Editing a minibinder against a protein E-like adhesin domain

The target, a surface-adhesin protein E-like domain-containing protein from Pseudomonadota: MTPVRWRAVLAAMLLVAVHGAPAAGPRTDRWIALPTQPDSRALLDAASVQRMPSGPVSAWVRVETRTPNSTRALRRMFGAVRGDTADFLYTIDCRTRQYAVSSAKLYQGTLMLGEKRFGNDAGWQPIDGASLAAAVAHHLCAG

The starting binder, 93 residues long: MTLEEFIEELLAELDEEDEDDEDAEPEEGDSVIMQELMIISLAFALASASRGRVPGQTRRRIRAMARRLARNRRARRRAKALLRRYLRRVRAQ

In silico complex, binder last:
Amino acid sequence: MTPVRWRAVLAAMLLVAVHGAPAAGPRTDRWIALPTQPDSRALLDAASVQRMPSGPVSAWVRVETRTPNSTRALRRMFGAVRGDTADFLYTIDCRTRQYAVSSAKLYQGTLMLGEKRFGNDAGWQPIDGASLAAAVAHHLCAG
Amino acid sequence: MTLEEFIEELLAELDEEDEDDEDAEPEEGDSVIMQELMIISLAFALASASRGRVPGQTRRRIRAMARRLARNRRARRRAKALLRRYLRRVRAQ
Repeated sequence: MTPVRWRAVLAAMLLVAVHGAPAAGPRTDRWIALPTQPDSRALLDAASVQRMPSGPVSAWVRVETRTPNSTRALRRMFGAVRGDTADFLYTIDCRTRQYAVSSAKLYQGTLMLGEKRFGNDAGWQPIDGASLAAAVAHHLCAG
Repeated sequence: MTLEEFIEELLAELDEEDEDDEDAEPEEGDSVIMQELMIISLAFALASASRGRVPGQTRRRIRAMARRLARNRRARRRAKALLRRYLRRVRAQ
């Protein structure tokens, strides 16, 4: 006696197992939203995080301008006639609460317009408690 | 004008603004994100400047950035701290 009910039970168990099996583990979002401002949005690229053996931590930070005034300010900063988005390579020294920016890339949407590299010449700067660098350090230095 | 002389002059200007600012109401300037970008831009301009003679156009750009930051008391302190670090760096060479 091979009742169809037993096959239906197996099919239900398989459906439940398949449904339960696709349940993702912890999602790792690449982009972490930093505190939003009316004129701009900043995102931390969590996939770009590098922790150096000497202690400092680096990551790329994307700034998207949202108003004509902030877009003009970004363009003036680069001496450019186009651009609405920029990526900055932040390095945070969590011990000393200092940061440096060693590289910047300017974009119009997804189109890269140019890149500037500063190496170590820009130097370290203190992290101000109400700044973008402070928000970056909160994520990178929390462990 | 050398970079050292220019930074000294600019710091003196900003020090006078601190003394005049004791009774002023703080004004909201640029957002904290845009202030950060201006600080980064100022650092890049200082790092790229000639140590010998700084061209007039470069001095005008740096002064404009510093003055815009100086409209906000916190941003002014950050700009001054940055200028002092570069002054020490230039003097050590």

The site on the target is a largely hydrophobic patch formed by Val63, Met77, Phe88, Tyr90, Tyr99, Val101, Phe118 and Leu132, bordered by loops carrying Asp39, Asp121 and Asp128. The binder lays its second helix across the patch, while its fourth follows the target's loop from Asp121 to Asp128. All structures and outcomes here are computed, with no experiment to confirm them. Each design is compared with the incumbent, the best so far, and every edit is to the binder.

Will the target be bound less tightly after p.Phe44Leu/p.Arg74Pro/p.Arg78Tyr? Yes, less tightly, by prediction. Leu44 keeps the target's Phe118 but trades Val101 for Ala122. Pro74 gives up the salt bridge to the target's Asp128, and Tyr78 hydrogen-bonds to the backbone of Pro126 instead of to Tyr99. Proline may also strain the fourth helix, but the edits cannot be judged separately.

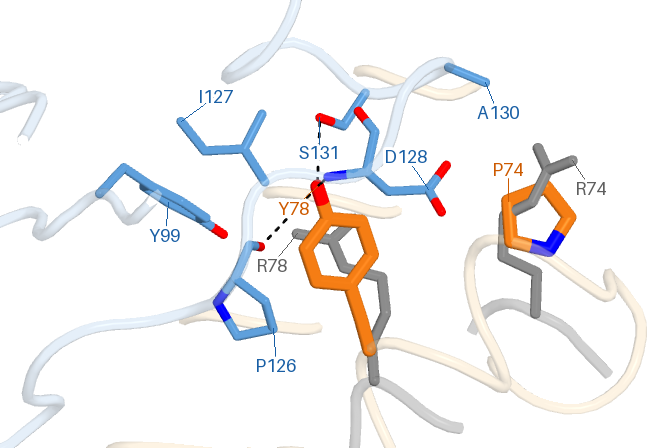
Binder edits p.Arg78Tyr/p.Arg74Pro near target Tyr99, Pro126 and Asp128, with old side chains gray, new ones orange and target residues blue. These views use one predicted model apiece and draw its polar contacts as dashes; the discussion ignores those that don't recur across predictions.

What does p.Ile33Thr do to binding? Nothing notable; predicted binding holds steady. In the second helix, Ile33 lies against the target's Gln37, Ser40, Arg41, Val63 and Leu132, whereas the smaller threonine keeps only Val63. The extra reach seems dispensable, and the incumbent stays.

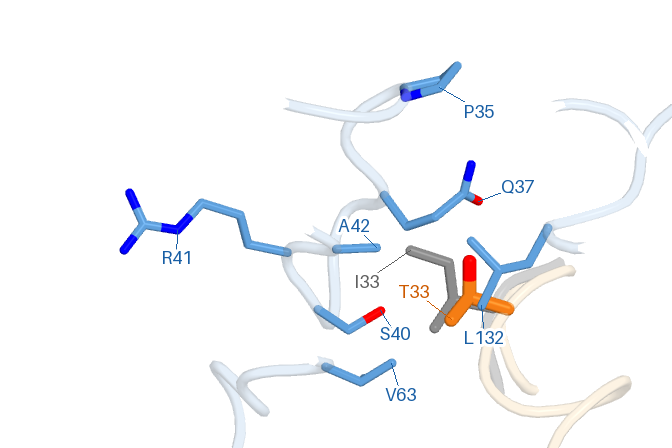
Binder edit p.Ile33Thr with target Gln37, Ser40, Val63 and Leu132.

How does the p.Arg85Lys design compare with the incumbent in affinity? It matches it closely in the model. From the fourth helix, either long, positive side chain can donate a hydrogen bond to the backbone of the target's Trp124.

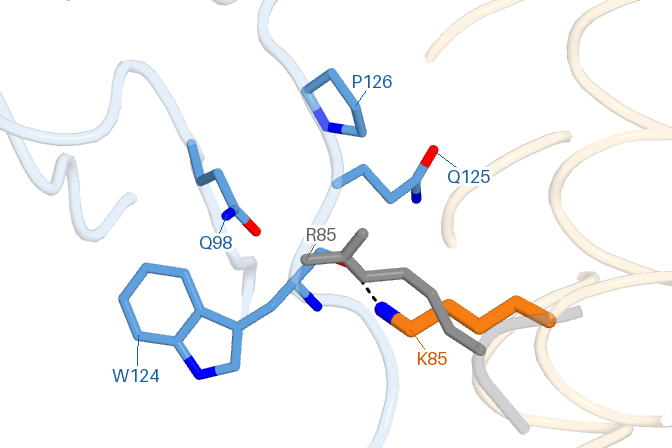
Binder edit p.Arg85Lys beside target Trp124 and Gln125.

Does p.Ser31Glu/p.Met34Asp/p.Phe44Leu gain or lose affinity? It loses a great deal of predicted affinity, and the model cannot place the binder reliably. In the incumbent, loop residue Ser31 hydrogen-bonds to the target's Asp39, while Met34 rests on Ser70 and Phe44 on Val101 and Phe118. New acids near Asp39 could be repelled, though the smaller side chain at 44 may share the blame.

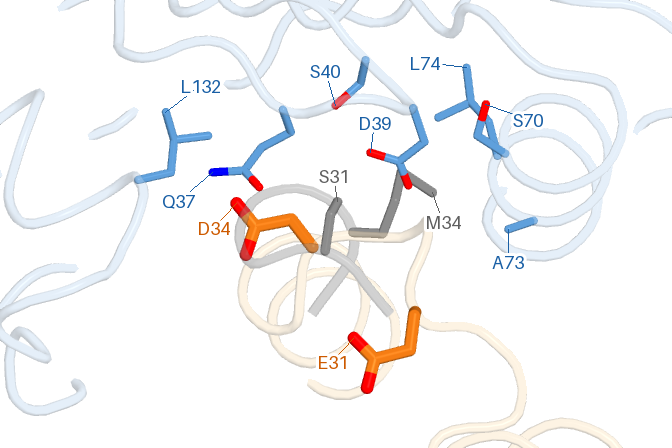
Binder edits p.Met34Asp/p.Ser31Glu near target Gln37, Asp39 and Ser70.

Will binding be looser after p.Arg68Gln/p.Arg78Ile/p.Arg85Met? No, it is predicted to be about as tight. Position 68, in the third helix, has no lasting contact either way. Ile78 still leans on the target's Asp128 but cannot hydrogen-bond to Tyr99, and Met85 exchanges the bond to Trp124 for contact with Gly123. These arginines appear replaceable.

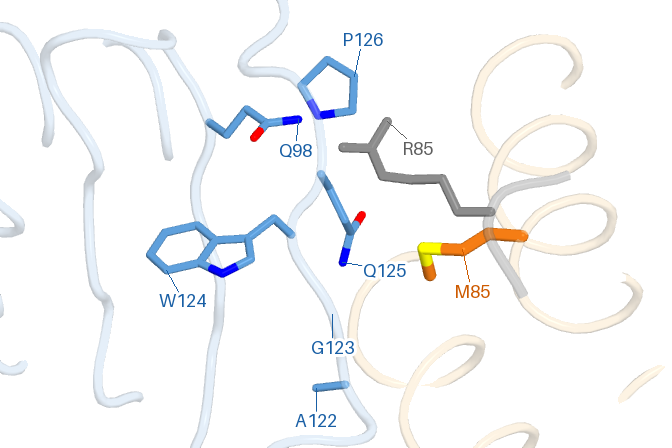
Binder edit p.Arg85Met near target Gly123 and Trp124.

What does p.Arg78Gln do to binding? It strengthens predicted binding, and this design becomes the incumbent. Arginine bonds to the target's Tyr99 and lies against Asp128; the shorter, neutral glutamine hydrogen-bonds to Asp128 directly. Elsewhere, the binder's Met34 picks up the target's Ser40 and Thr65, while the binder's Glu36 and Arg85 lose their bonds to Tyr99 and Trp124. The benefit may come from this wider resettling as much as from the new bond.

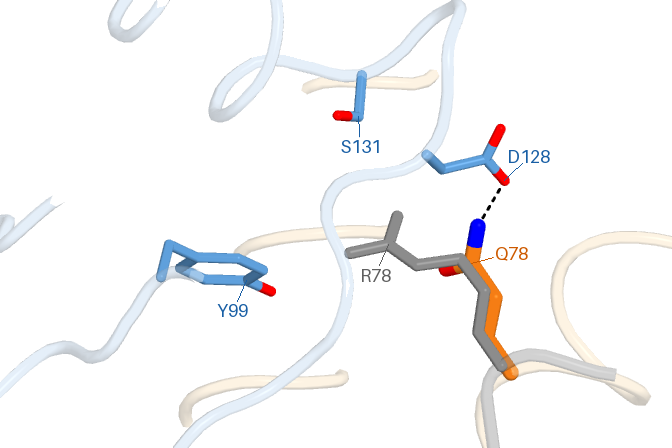
Binder edit p.Arg78Gln with target Tyr99, Asp128 and Ser131.

How does p.Ser31Glu/p.Ala43Asp/p.Ala47Ser compare with the new incumbent? It falls far short in predicted affinity, with no dependable placement on the target. In the incumbent's second helix, Ala43 grazes the target's Ala122 and Gln125, and Ala47 sits against Asp121, so an acid at 43 would approach an already acidic loop. Glu31, next to the target's Asp39, recurs from the earlier collapse, which makes it suspect without isolating it.

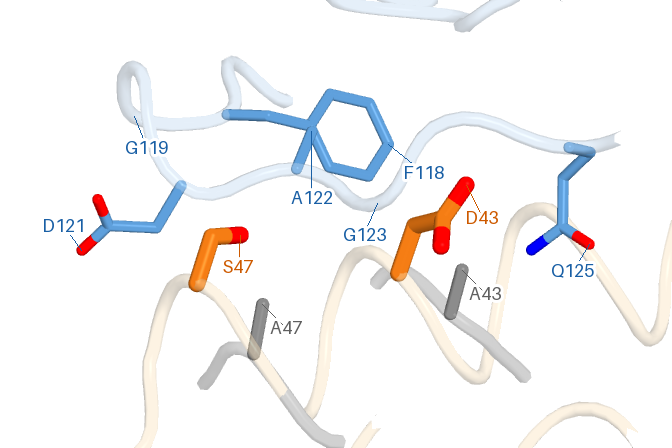
Binder edits p.Ala43Asp/p.Ala47Ser near target Asp121, Ala122 and Gln125.

Does p.Glu27Pro gain or lose affinity? Neither; computed affinity is conserved. Position 27 lies in a binder loop, and neither side chain holds on to the target. The binder's Met38 slips off the target's Met77 at no evident cost.

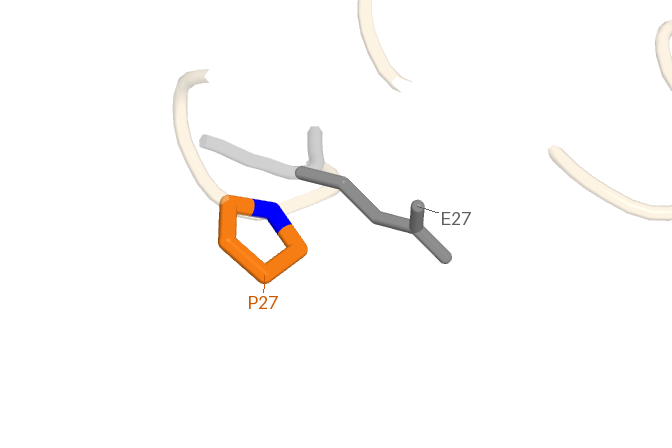
Binder edit p.Glu27Pro, with no target residue close enough to draw.

Will the target be held less tightly after p.Glu36Lys/p.Leu37Lys/p.Arg85Asn? Yes, far less tightly by prediction, and the binding arrangement becomes uncertain. The incumbent's Glu36 hydrogen-bonds to the target's Tyr90 and to the backbone of Leu132 and Ala133, while its Leu37 nestles against Val63, Met77 and Phe88. Lysine cannot accept hydrogen bonds as glutamate does, and at 37 it would put a charge on a hydrophobic surface. These seem likelier causes than the edit to Arg85, which here only skims the target.

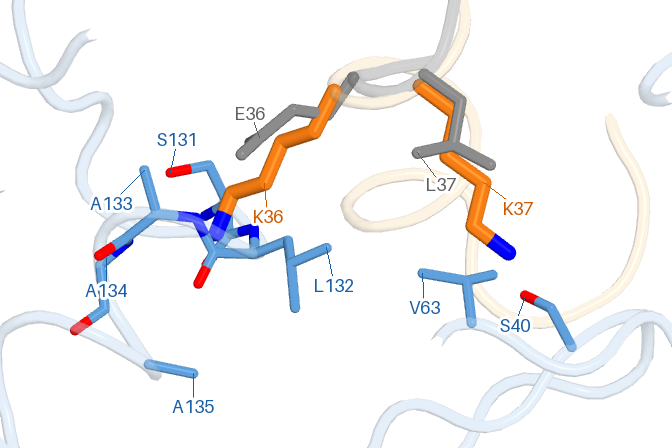
Binder edits p.Leu37Lys/p.Glu36Lys, laid onto the earlier design's pose, near target Val63, Leu132 and Ala133.

What does p.Glu36Asp/p.Leu37Val/p.Val54Asp do to binding? Little; modelled binding holds steady. Asp36 retains the bonds to the target's Tyr90 and Ala133 backbone, Val37 keeps Val63 and Phe88 while releasing Met77, and loop position 54 stays out of contact. Shorter side chains at 36 and 37 seem acceptable when their chemistry is preserved.

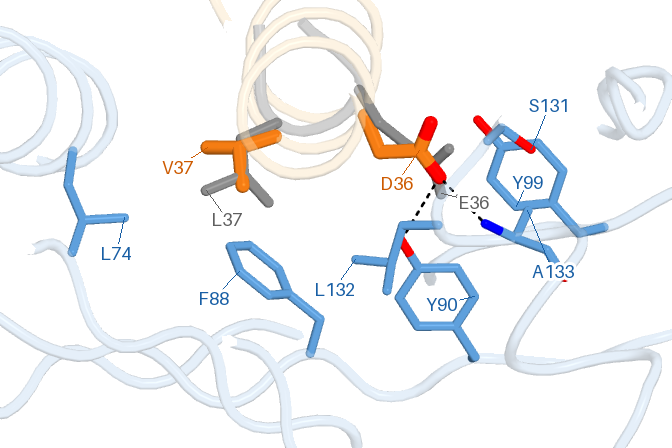
Binder edits p.Glu36Asp/p.Leu37Val with target Phe88, Tyr90, Leu132 and Ala133.

How does p.Ile33Thr/p.Leu37Val/p.Tyr86Trp compare with the incumbent? It outperforms it in predicted affinity and takes its place. Thr33 keeps only the target's Val63, and Val37 again lets go of Met77, which the binder's Phe44 now reaches. In the fourth helix, Trp86 lacks tyrosine's hydrogen bond to the target's Asp121 backbone and only brushes that loop. The binder's Arg68 gains a bond to the target's Asn69. Smaller side chains may let the second helix seat differently, but the first two edits have each appeared in a neutral design and the third is never tried alone, so none earns the credit.

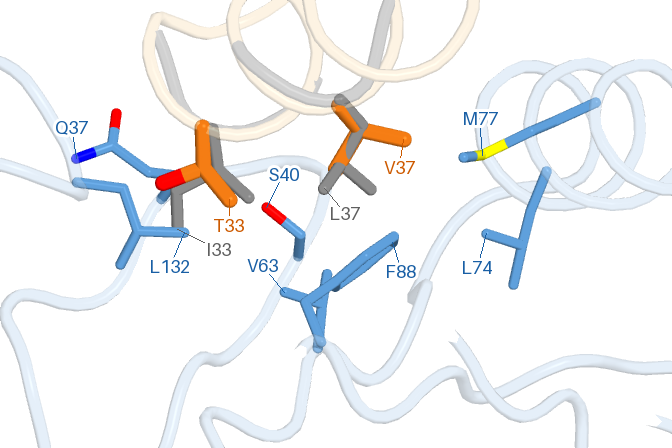
Binder edits p.Ile33Thr/p.Leu37Val with target Val63, Met77 and Phe88.

Does p.Ser31His gain or lose affinity? Neither, according to the model. Histidine, like serine, hydrogen-bonds to the target's Asp39, and the backbones of binder residues 32 and 33 now bond to the target's Gln37. The position evidently has room for a larger hydrogen-bond donor.

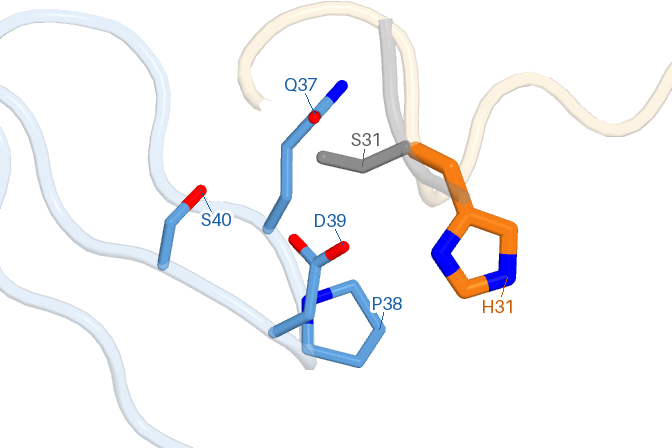
Binder edit p.Ser31His beside target Gln37, Pro38 and Asp39.

Will binding be looser after p.Arg68Tyr/p.Arg85Ala/p.Arg89His? No, it is expected to be about equally tight. The arginines' bonds to the target's Asn69, Trp124 and Asp121 all go, including the Asp121 salt bridge, while the binder's His89 and Trp86 settle on Ala122. Such peripheral polar bonds may add little because water competes for them.

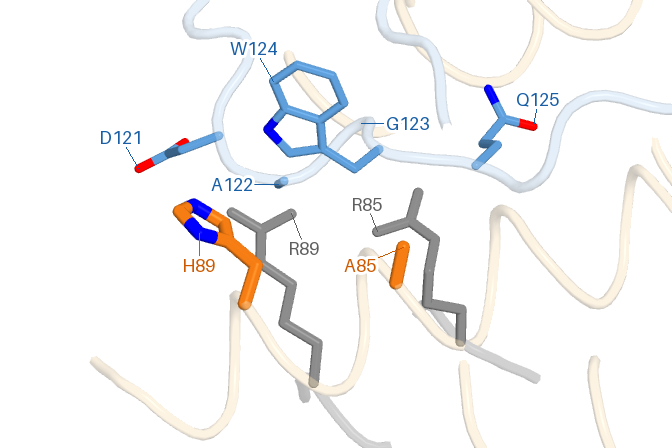
Binder edits p.Arg85Ala/p.Arg89His near target Asp121, Ala122 and Trp124.

What does p.Leu82Ala do to binding? It weakens predicted binding. Leu82, in the fourth helix, makes only glancing contact with the target's Gln125, and alanine makes none that lasts. So small a change hardly explains the result; the leucine may instead help hold the binder's helices together.

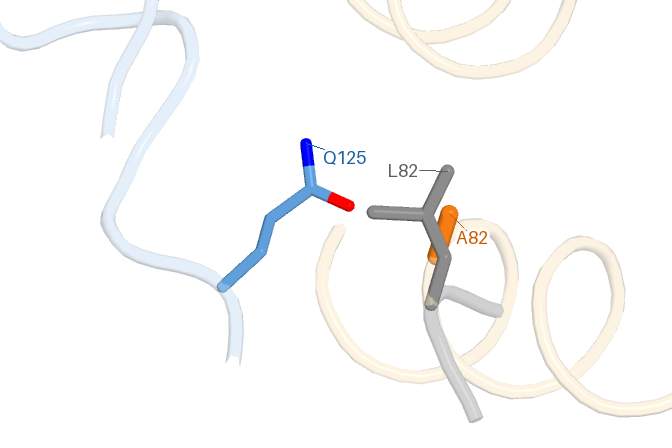
Binder edit p.Leu82Ala near target Gln125.

How does p.Gln57Glu compare with the incumbent? It matches it closely in computed affinity. This third-helix position has no stable contact with the target before or after, so the added charge is probably too distant to matter.

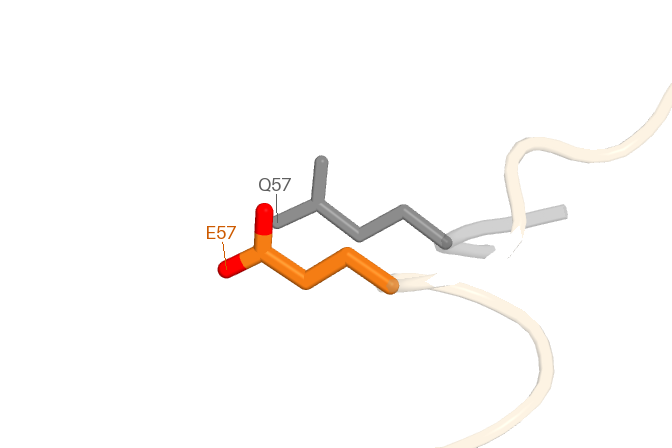
Binder edit p.Gln57Glu, with no target residue within drawing range.

Does p.Met34Tyr/p.Arg74Lys/p.Gln78Asn gain or lose affinity? It loses heavily in the prediction. Met34 fits against the target's Asp39, Ser40, Thr65 and Ser70, whereas the bulkier tyrosine turns toward Asn69, Ser70 and Ala73, and the binder's Ser31 loses its hold on the target's Gln37. Lys74 preserves the salt bridge to the target's Asp128, but the shorter Asn78 scarcely reaches that residue. Since the bond from Gln78 also vanishes in some neutral designs, the tyrosine is the likelier cause, though unproven.

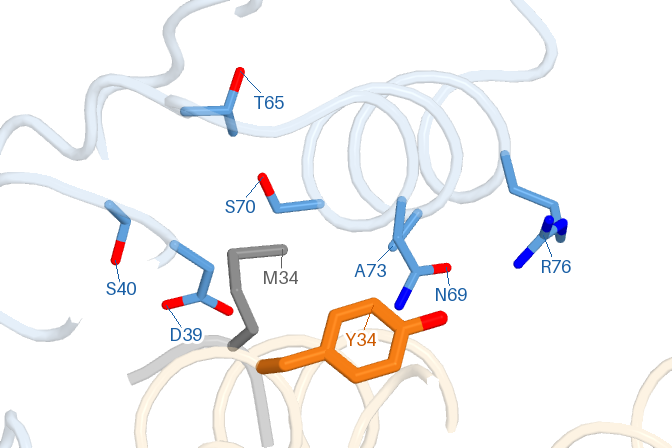
Binder edit p.Met34Tyr among target Asp39, Ser40, Thr65, Asn69, Ser70 and Ala73.

Will the target be bound less tightly after p.Arg85Lys on the present incumbent? No, about equally tightly in the model. As on the starting binder, lysine takes over arginine's hydrogen bond to the target's Trp124 backbone.

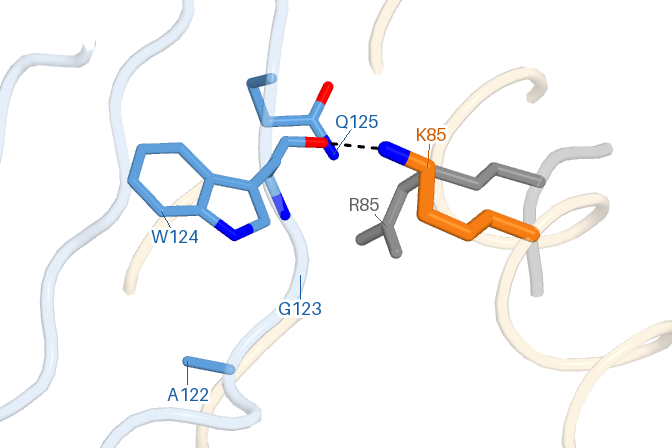
Binder edit p.Arg85Lys near target Gly123, Trp124 and Gln125.

What does p.Arg74Ser do to binding? Nothing notable, by prediction. Serine is too short to do more than graze the target's Asp128, and the salt bridge disappears. That bridge therefore seems optional, suggesting that the earlier design with Pro74 suffered for some other reason.

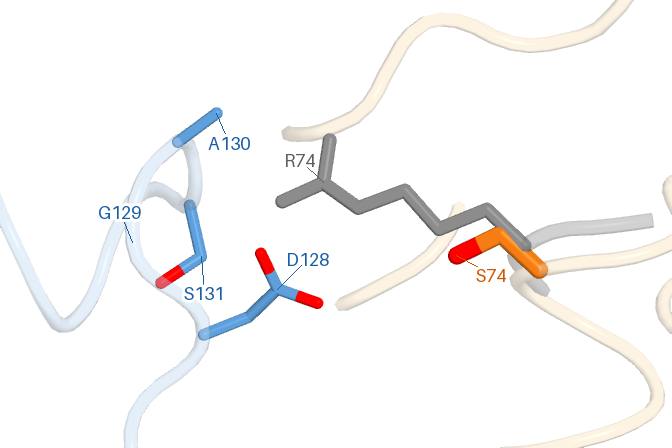
Binder edit p.Arg74Ser beside target Asp128 and Gly129.

How does p.Ile40Leu/p.Arg74Tyr/p.Arg85Gln compare with the incumbent? It falls short in predicted affinity. In the second helix, Leu40 meets the same target residues as isoleucine: Phe88, Tyr90 and Val101. Tyr74 drops the salt bridge to the target's Asp128, and Gln85 bonds to Gln125 instead of Trp124. The contacts give no clear cause. Since 74 and 85 tolerate other edits, leucine's different branching may fit the patch less well.

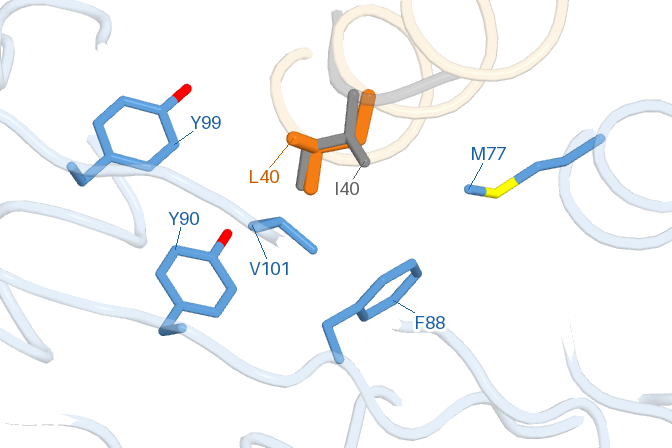
Binder edit p.Ile40Leu with target Phe88, Tyr90 and Val101.

The best design overall carries p.Ile33Thr/p.Leu37Val/p.Arg78Gln/p.Tyr86Trp and is predicted to bind better than the start, with a confidently modelled interface. Its sequence: MTLEEFIEELLAELDEEDEDDEDAEPEEGDSVTMQEVMIISLAFALASASRGRVPGQTRRRIRAMARRLARNRRARRQAKALLRRWLRRVRAQ

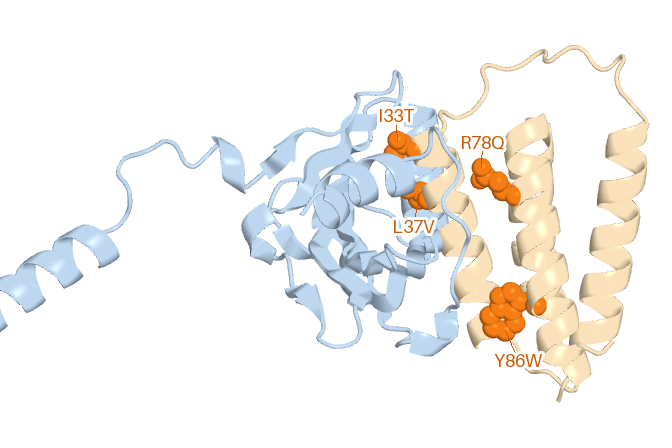
The final complex, with the target pale blue, the binder pale orange and the side chains that differ from the start as orange spheres.

What does this target want from a binder? The predictions favor an interface carried by the second helix, with hydrophobic side chains over the target's Val63, Met77, Phe88, Val101 and Phe118: valine or leucine at binder position 37, isoleucine at 40 and phenylalanine at 44. They also favor a flexible methionine at 34 and an acid at 36 to bond with the target's Tyr90 and Ala133 backbone. Threonine suffices at 33, and serine or histidine suits 31, beside the target's Asp39.

In the fourth helix, the predictions favor glutamine at 78 and leucine at 82, and the best design has tryptophan at 86. The arginines at 68, 74, 85 and 89 look negotiable. The edits to avoid, though seen only in combinations, are acids at 31, 34 or 43, lysines at 36 and 37, tyrosine at 34, leucine at 40 or 44, and proline at 74.